Side-chain changes in a minibinder for Penaeus ribonuclease H

The starting design is a 64-residue helical minibinder set against ribonuclease H from Penaeus.

Target sequence: MPFYAVARGHSPGVYTSWPDAQAQINGYTAARYKKFDTKDEAEEFVKENALKASGRPPREKASGDSQVDDEGYLVVYSVGVCEFHGKSGQKSGCGVFFAEDHERNVSVPLKGKASNNAADIQAATHALITAKAAGYDKVAVHTDSQFMINCMTSWLKNWKKKDWKKSDGESVKNKEELIELDKATEGLAVKWIHVKAKSGIVGNDEARKLAKVGAKQYEADA

Starting binder: LNLSDARPEDLVEFYAFTFAVAAEARRRGLGAEALREFEAVVRRDYPAAMVRFHRRVFLRELRR

Predicted starting complex, target first:
């Protein structure tokens, strides 16, 4: 039975369900939480964070604490951003969140021409390759990109049969990025989970922060 | 290692290249030299910040 420690949130404490813990994190600036196998560890985390707020250094670093859903899929959040779209100085980046301070989190600039769709797709490509390299074969990609979800779950099969042409004969939008993402899914069982942007879903918010950091390093012709 | 002919064309190949070169460097004990050669190849086609990120990936795989 997992215990979800919310050290900073609307109602700090220990919760036994993720939805209950998430409700305390949603909309809370600088929320701090962690999952534990025992109640005592979760309570200690809450106490230690209270001491940190009083100026004491944190005792624990979250490492290797990847979430797996009830079906055995690795939970990952991927976000693309594109700032100043269509303008001189536009910036675009990719963020992938596995867990707080996880060594496999990704924060990189977009490769190629800046766009929201390209960034979302490329972020998912980073997520899948990173998860596969870490030994996972089942990945649940959480994204706020309905366009990418529709592409991968509804349209991909027919586009591959039609040499990536739409019914009007024009090429599929973001064809190159989608081919790359499809390639990244090879050998994996992937499910695509929609999350609402800017709705306080912690993993999506963290992935967005990573994407914004990555976007600051964007090079337009790279 | 002689990587001068390598040209990873997309992100999937870039990651595969990173892992393969790091694994070979580990087998041969060529860490710093292999890393410099790896960076020289990928710097041609990939953003500097992405190359810096892949340096971290390389070093992690080198230590396995």

The binder's first helix lies against a helical surface of the target that includes His126, Ile129 and Glu180. Its third helix crosses the target strand bearing Val106 and Val108. All structures and binding effects here are computed predictions rather than laboratory measurements. Each round changes the binder and is compared with the current lead, initially the starting design.

1. Q: Binder Leu11, in the first helix, rests against target Gln122, Thr125, His126 and Glu180, while loop residue Pro47 meets target Ala222. Would changing Leu11 to Arg and Pro47 to Met be an upgrade for binding?
A: No, a large predicted downgrade. No reliable bound arrangement emerges. Arginine may be too long and polar for leucine's niche, but the two effects cannot be separated.

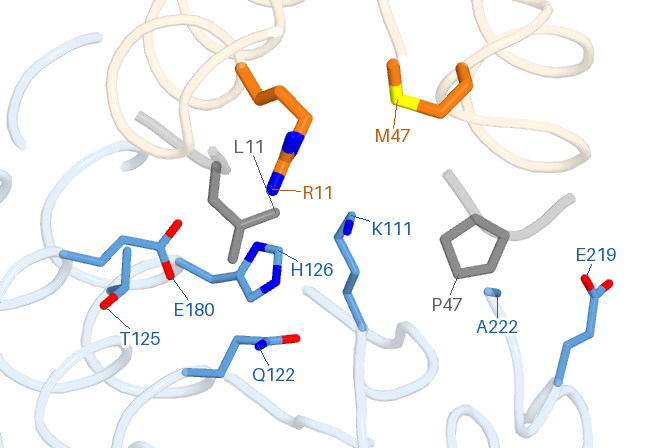
Leu11 to Arg and Pro47 to Met, overlaid on the earlier pose near target His126, Glu180 and Ala222, with old side chains gray, new ones orange and target residues blue. Each close-up shows one of several predicted models, with close polar atoms joined by dashes; the text follows the consensus of the predictions, so the two can differ.

2. Q: Binder Phe19, in the first helix, touches target Ala133, and Asp45, in the second, grazes target Lys111. Does changing Phe19 to Glu and Asp45 to Ser weaken or strengthen the association?
A: It weakens it greatly in the prediction. The binder's placement becomes uncertain, perhaps partly because a charge replaces a nonpolar contact.

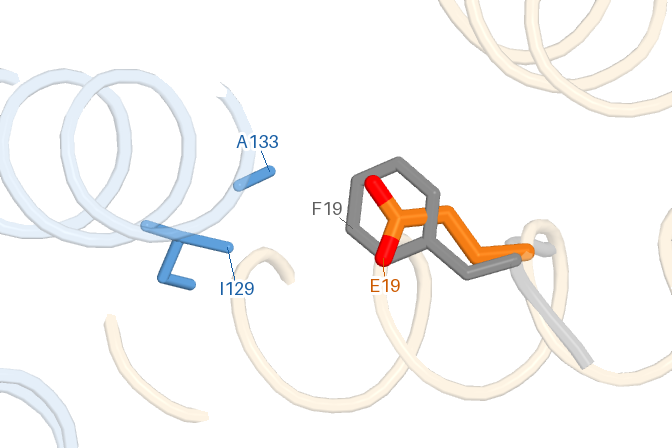
Phe19 to Glu, overlaid on the earlier pose beside target Ile129 and Ala133.

3. Q: Binder Asp45 skims target Lys111, and Arg52, in the third helix, hydrogen-bonds to target Gln217. Assume Asp45 to Tyr and Arg52 to Pro are introduced. Is binding predicted to drop?
A: Yes, it is predicted to drop sharply, with no dependable pose. Proline cannot supply arginine's hydrogen bond and tends to disrupt helices, although the tyrosine may also contribute.

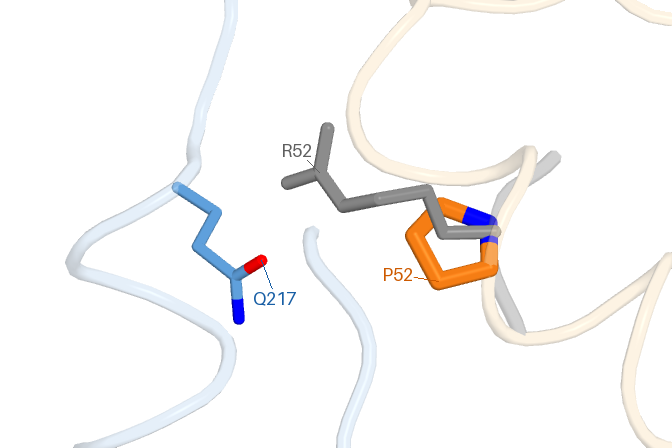
Arg52 to Pro, overlaid on the earlier pose beside target Gln217.

4. Q: Binder loop residue Asp10 forms a salt bridge with target Lys183 but sits against the like-charged target Glu180. Phe53, in the third helix, covers target Val106 and Val108. Rate Asp10 to His with Phe53 to His: helps, hurts, or neutral?
A: It helps predicted binding greatly, and this variant becomes the current lead. His10 still touches target Glu180 but gives up the salt bridge, while His53 keeps both valine contacts. Binder Glu9 and Val12 gain backbone hydrogen bonds to target Lys111 and Glu180, respectively, and Val12 leaves target Ile129. Relief of charge repulsion is a plausible reason, though neither change is tested alone.

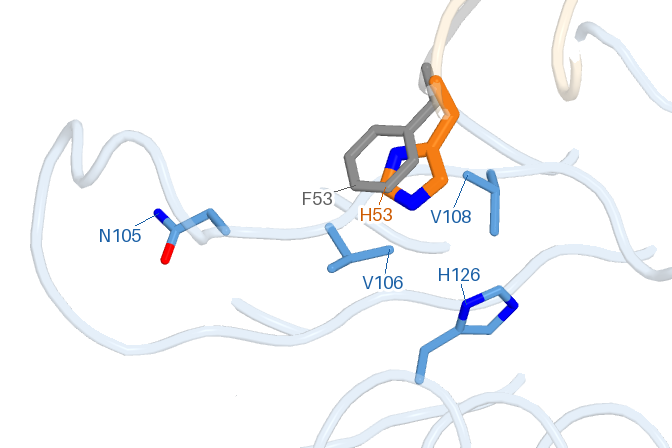
Phe53 to His, with target Val106, Val108 and His126.

5. Q: Binder Phe14, in the first helix, has no consistent contact with the target. How would you describe the impact of Phe14 to Leu on binding?
A: Positive, the prediction suggests, and the change is carried forward. Leu14 makes no lasting contact either, but binder Pro47 now meets target Glu219 and binder Met50 meets target His126, while Leu11 loses target Thr125. The smaller side chain may act indirectly, adjusting how the helices settle.

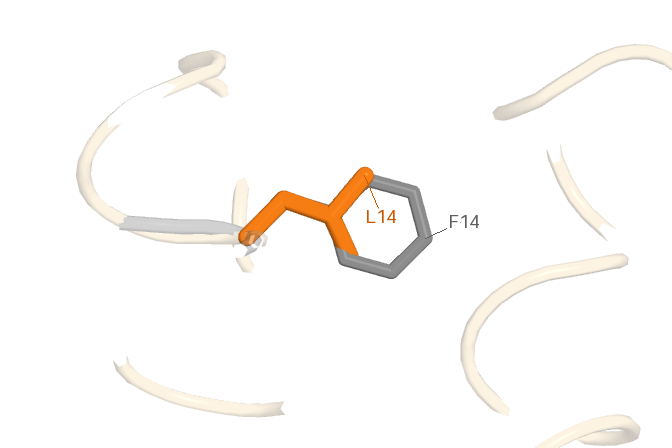
Phe14 to Leu, with no target residue near enough to draw.

6. Q: Binder loop residue Tyr46 leans on target Lys111. Arg60, in the third helix, touches target Glu103 and Arg104 and hydrogen-bonds to the Glu103 backbone. Suppose someone changes Tyr46 to Ala and Arg60 to Tyr. Is that an upgrade?
A: No, a steep downgrade in predicted binding. The binder finds no convincing position, possibly because two separate supports are disturbed at once.

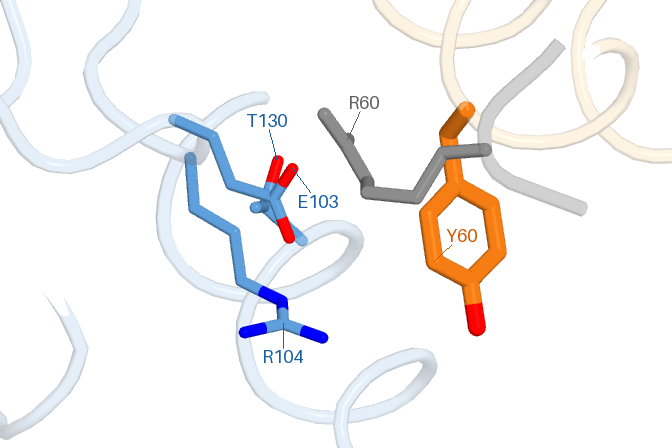
Arg60 to Tyr, overlaid on the earlier pose near target Glu103 and Arg104.

7. Q: In the current lead, Phe19 lies against target Ile129 and Ala133. Does Phe19 to Tyr weaken or strengthen the association?
A: It weakens the modelled association severely, leaving the pose unresolved. Tyrosine adds only a hydroxyl, which suggests that this nonpolar patch accommodates a polar group poorly.

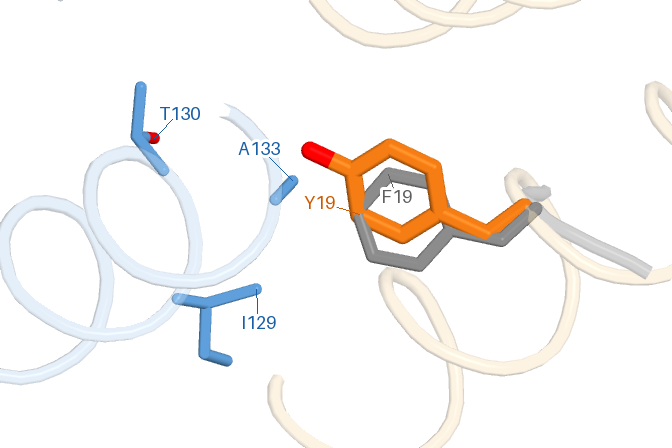
Phe19 to Tyr, overlaid on the earlier pose near target Ile129, Thr130 and Ala133.

8. Q: Binder Leu11 nestles against target Gln122 and His126, and its backbone hydrogen-bonds to target Glu180. With Leu11 to Ile, is binding predicted to drop?
A: Yes, a large drop is predicted. Ile11 only brushes target His126, the binder shifts, and its Met50 and Arg56 lose contacts with target His126 and Glu103, respectively. Isoleucine is as nonpolar as leucine but branches nearer the backbone, so shape probably matters here.

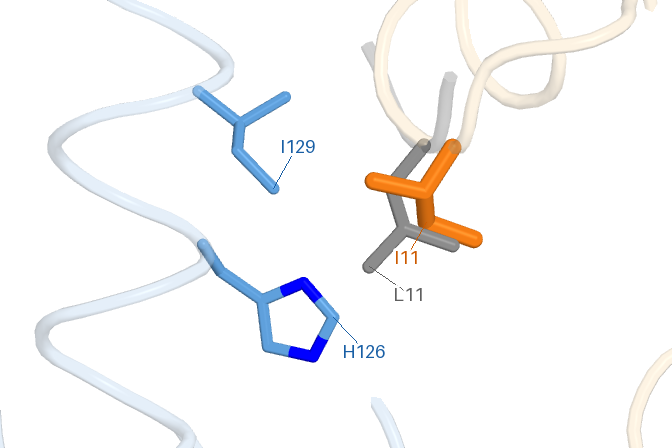
Leu11 to Ile near target His126 and Ile129, with the old binder overlaid on the new pose.

9. Q: Binder Met50, in the third helix, contacts target Val108 and His126. Does Met50 to Glu help, hurt, or make no difference?
A: It hurts predicted binding badly, and no trustworthy pose remains. Burying a carboxylate in place of a flexible nonpolar chain is probably costly, because the charge must shed its water.

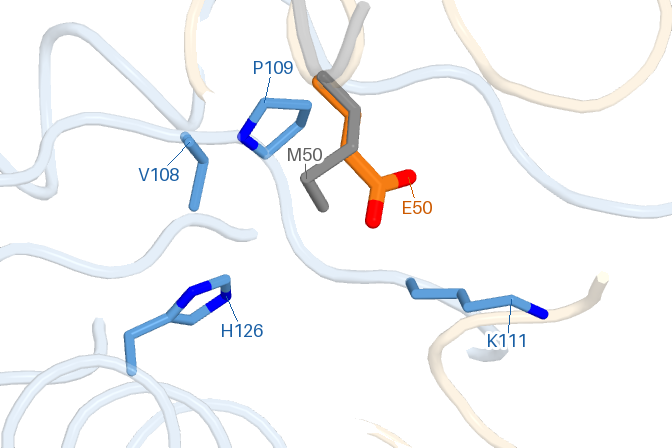
Met50 to Glu, overlaid on the earlier pose near target Val108 and His126.

10. Q: Binder Arg60 bonds to the backbone of target Glu103 and lies against target Arg104, another positive residue. What is the impact of Arg60 to Lys?
A: Negative for binding, as computed. Lys60 forms a salt bridge with target Glu103 but loses the backbone bond, and binder Arg56 and Arg63 lose their own links to that glutamate. Arginine's broad tip may support a network worth more than one new charge pair.

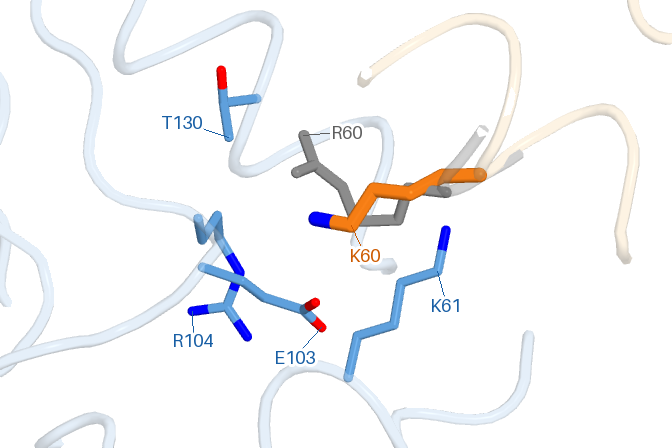
Arg60 to Lys, with target Glu103 and Arg104.

11. Q: Binder Phe19 covers target Ile129 and Ala133. Suppose Phe19 to Glu is made on its own. Would that be an upgrade?
A: No, a predicted downgrade. Glu19 scarcely reaches either residue, although binder Val12 regains target Ile129. Lost nonpolar packing is the likely cost, but the contacts do not explain why glutamate fares less badly than tyrosine.

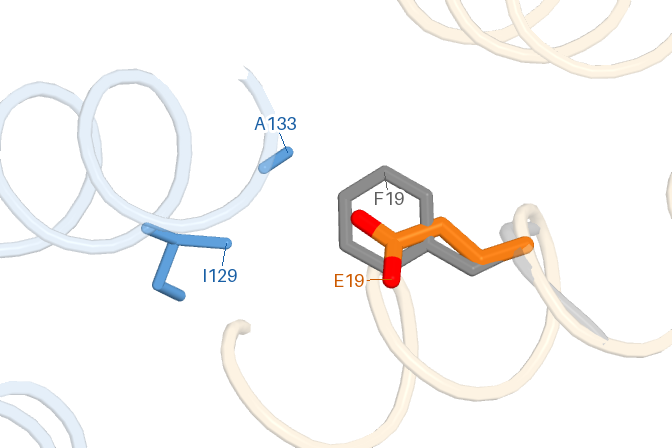
Phe19 to Glu, with target Ile129 and Ala133.

12. Q: Binder His10 rests on target Glu180. Does His10 to Thr weaken or strengthen the association?
A: It strengthens the predicted association, and this variant becomes the current lead. Thr10 keeps the contact and adds a hydrogen bond to target Glu180. Binder Leu11 loses its backbone bond to that residue but now touches target Lys111. A small, neutral hydrogen-bond donor seems well suited to the carboxylate.

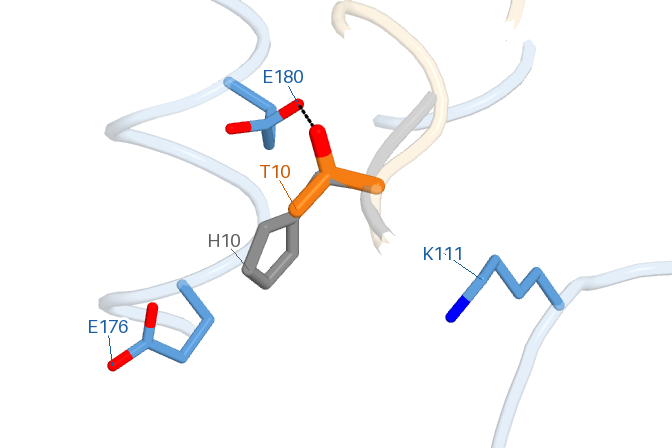
His10 to Thr, with target Lys111, Glu176 and Glu180.

13. Q: Binder Leu11 now sits among target Lys111, Gln122 and His126. Assume Leu11 to Asp is introduced. Is binding predicted to fall?
A: Yes, it is predicted to fall. Asp11 makes only glancing contacts. Despite the nearby lysine, it is probably too short and polar to fill leucine's place.

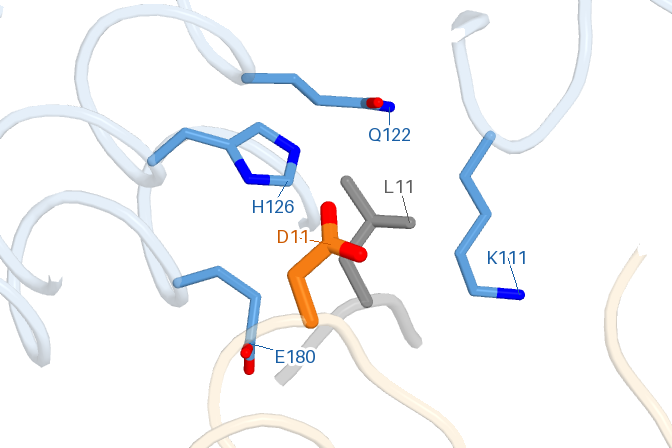
Leu11 to Asp, with target Lys111, Gln122, His126 and Glu180.

14. Q: Binder Phe19 spans target Ile129 and Ala133, while Asp45 just reaches target Ala222. Rate Phe19 to Ile with Asp45 to Glu: helps, hurts, or neutral?
A: It hurts predicted binding greatly. Ile19 keeps only target Ala133, and Glu45 has no stable partner. Some contacts form elsewhere, but binder Thr10 and Tyr15 lose their hydrogen bonds to target Glu180 and His126, respectively. Removing the ring may unsettle the first helix, though Glu45 could share the blame.

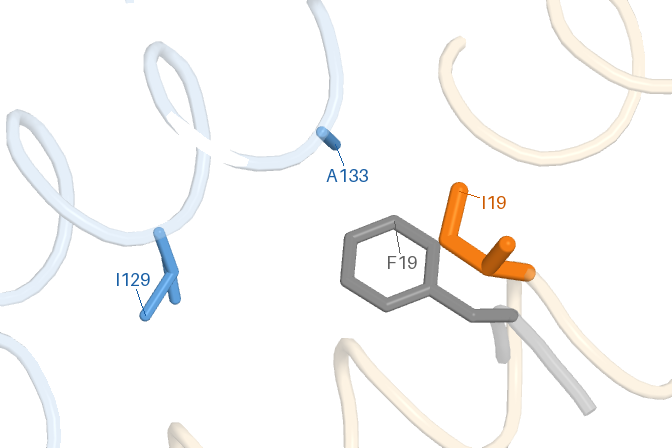
Phe19 to Ile, with target Ile129 and Ala133.

15. Q: Binder Glu61, in the third helix, lightly brushes target Ala133. How would you describe the impact of Glu61 to Asp?
A: Strongly negative, by prediction. Asp61 holds no regular contact, and the binder moves on the target. So faint a lost contact does not explain the result, though aspartate's lower tendency to form helices might contribute.

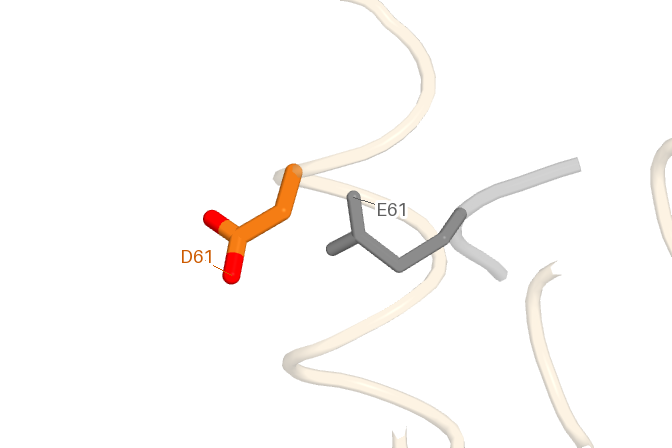
Glu61 to Asp, with the old binder overlaid on the new pose and no target residue near enough to draw.

16. Q: Binder Pro47 touches target Glu219, and Arg60 engages target Glu103 and Arg104. Would Pro47 to His with Arg60 to Asn be an upgrade?
A: No, a downgrade in expected binding. His47 hydrogen-bonds to the backbone of target Glu219 and also reaches target Ala222, but Asn60 hardly meets target Glu103. The loss at position 60 may outweigh any gain at 47.

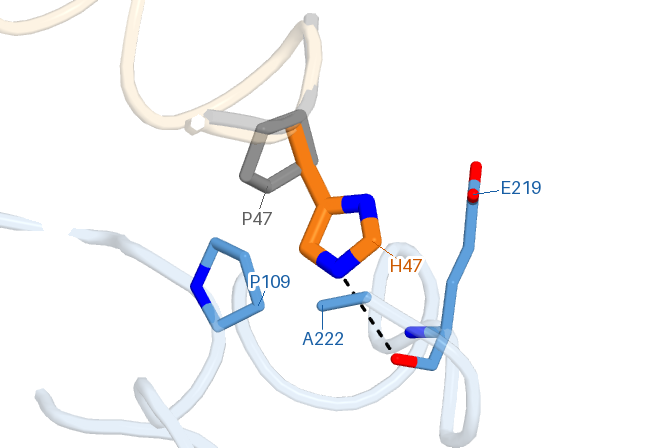
Pro47 to His, with target Pro109, Glu219 and Ala222.

The best design overall comes from round 12 and carries Asp10 to Thr, Phe14 to Leu and Phe53 to His. It is predicted to bind far better than the start, with a confidently modelled interface.

Final binder: LNLSDARPETLVELYAFTFAVAAEARRRGLGAEALREFEAVVRRDYPAAMVRHHRRVFLRELRR

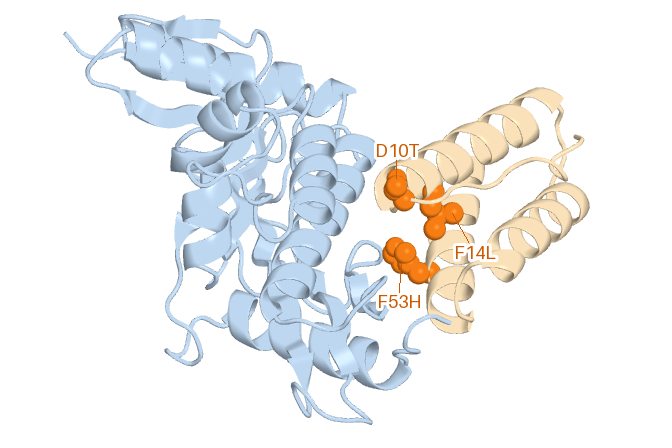
The final complex, with the target pale blue, the binder pale orange and side chains that differ from the start as orange spheres.

In and around the binder's first helix, the predictions favor a neutral hydrogen-bond donor at position 10 facing target Glu180, leucine at 11 against target Gln122 and His126, and phenylalanine at 19 over target Ile129 and Ala133. Away from the interface, leucine is preferred to phenylalanine at 14. In the third helix, they favor nonpolar Met50 on target Val108 and Arg60 bonded to the backbone of target Glu103. Binder His53 fits the target's valines, and binder Tyr46 and Arg52 keep their contacts, though none of these is tested alone.

The predictions argue against acidic side chains at binder positions 11, 19 and 50, and probably 10. They also caution against assuming that similar residues are interchangeable: Leu11 to Ile, Phe19 to Tyr, Arg60 to Lys and Glu61 to Asp all reduce computed binding.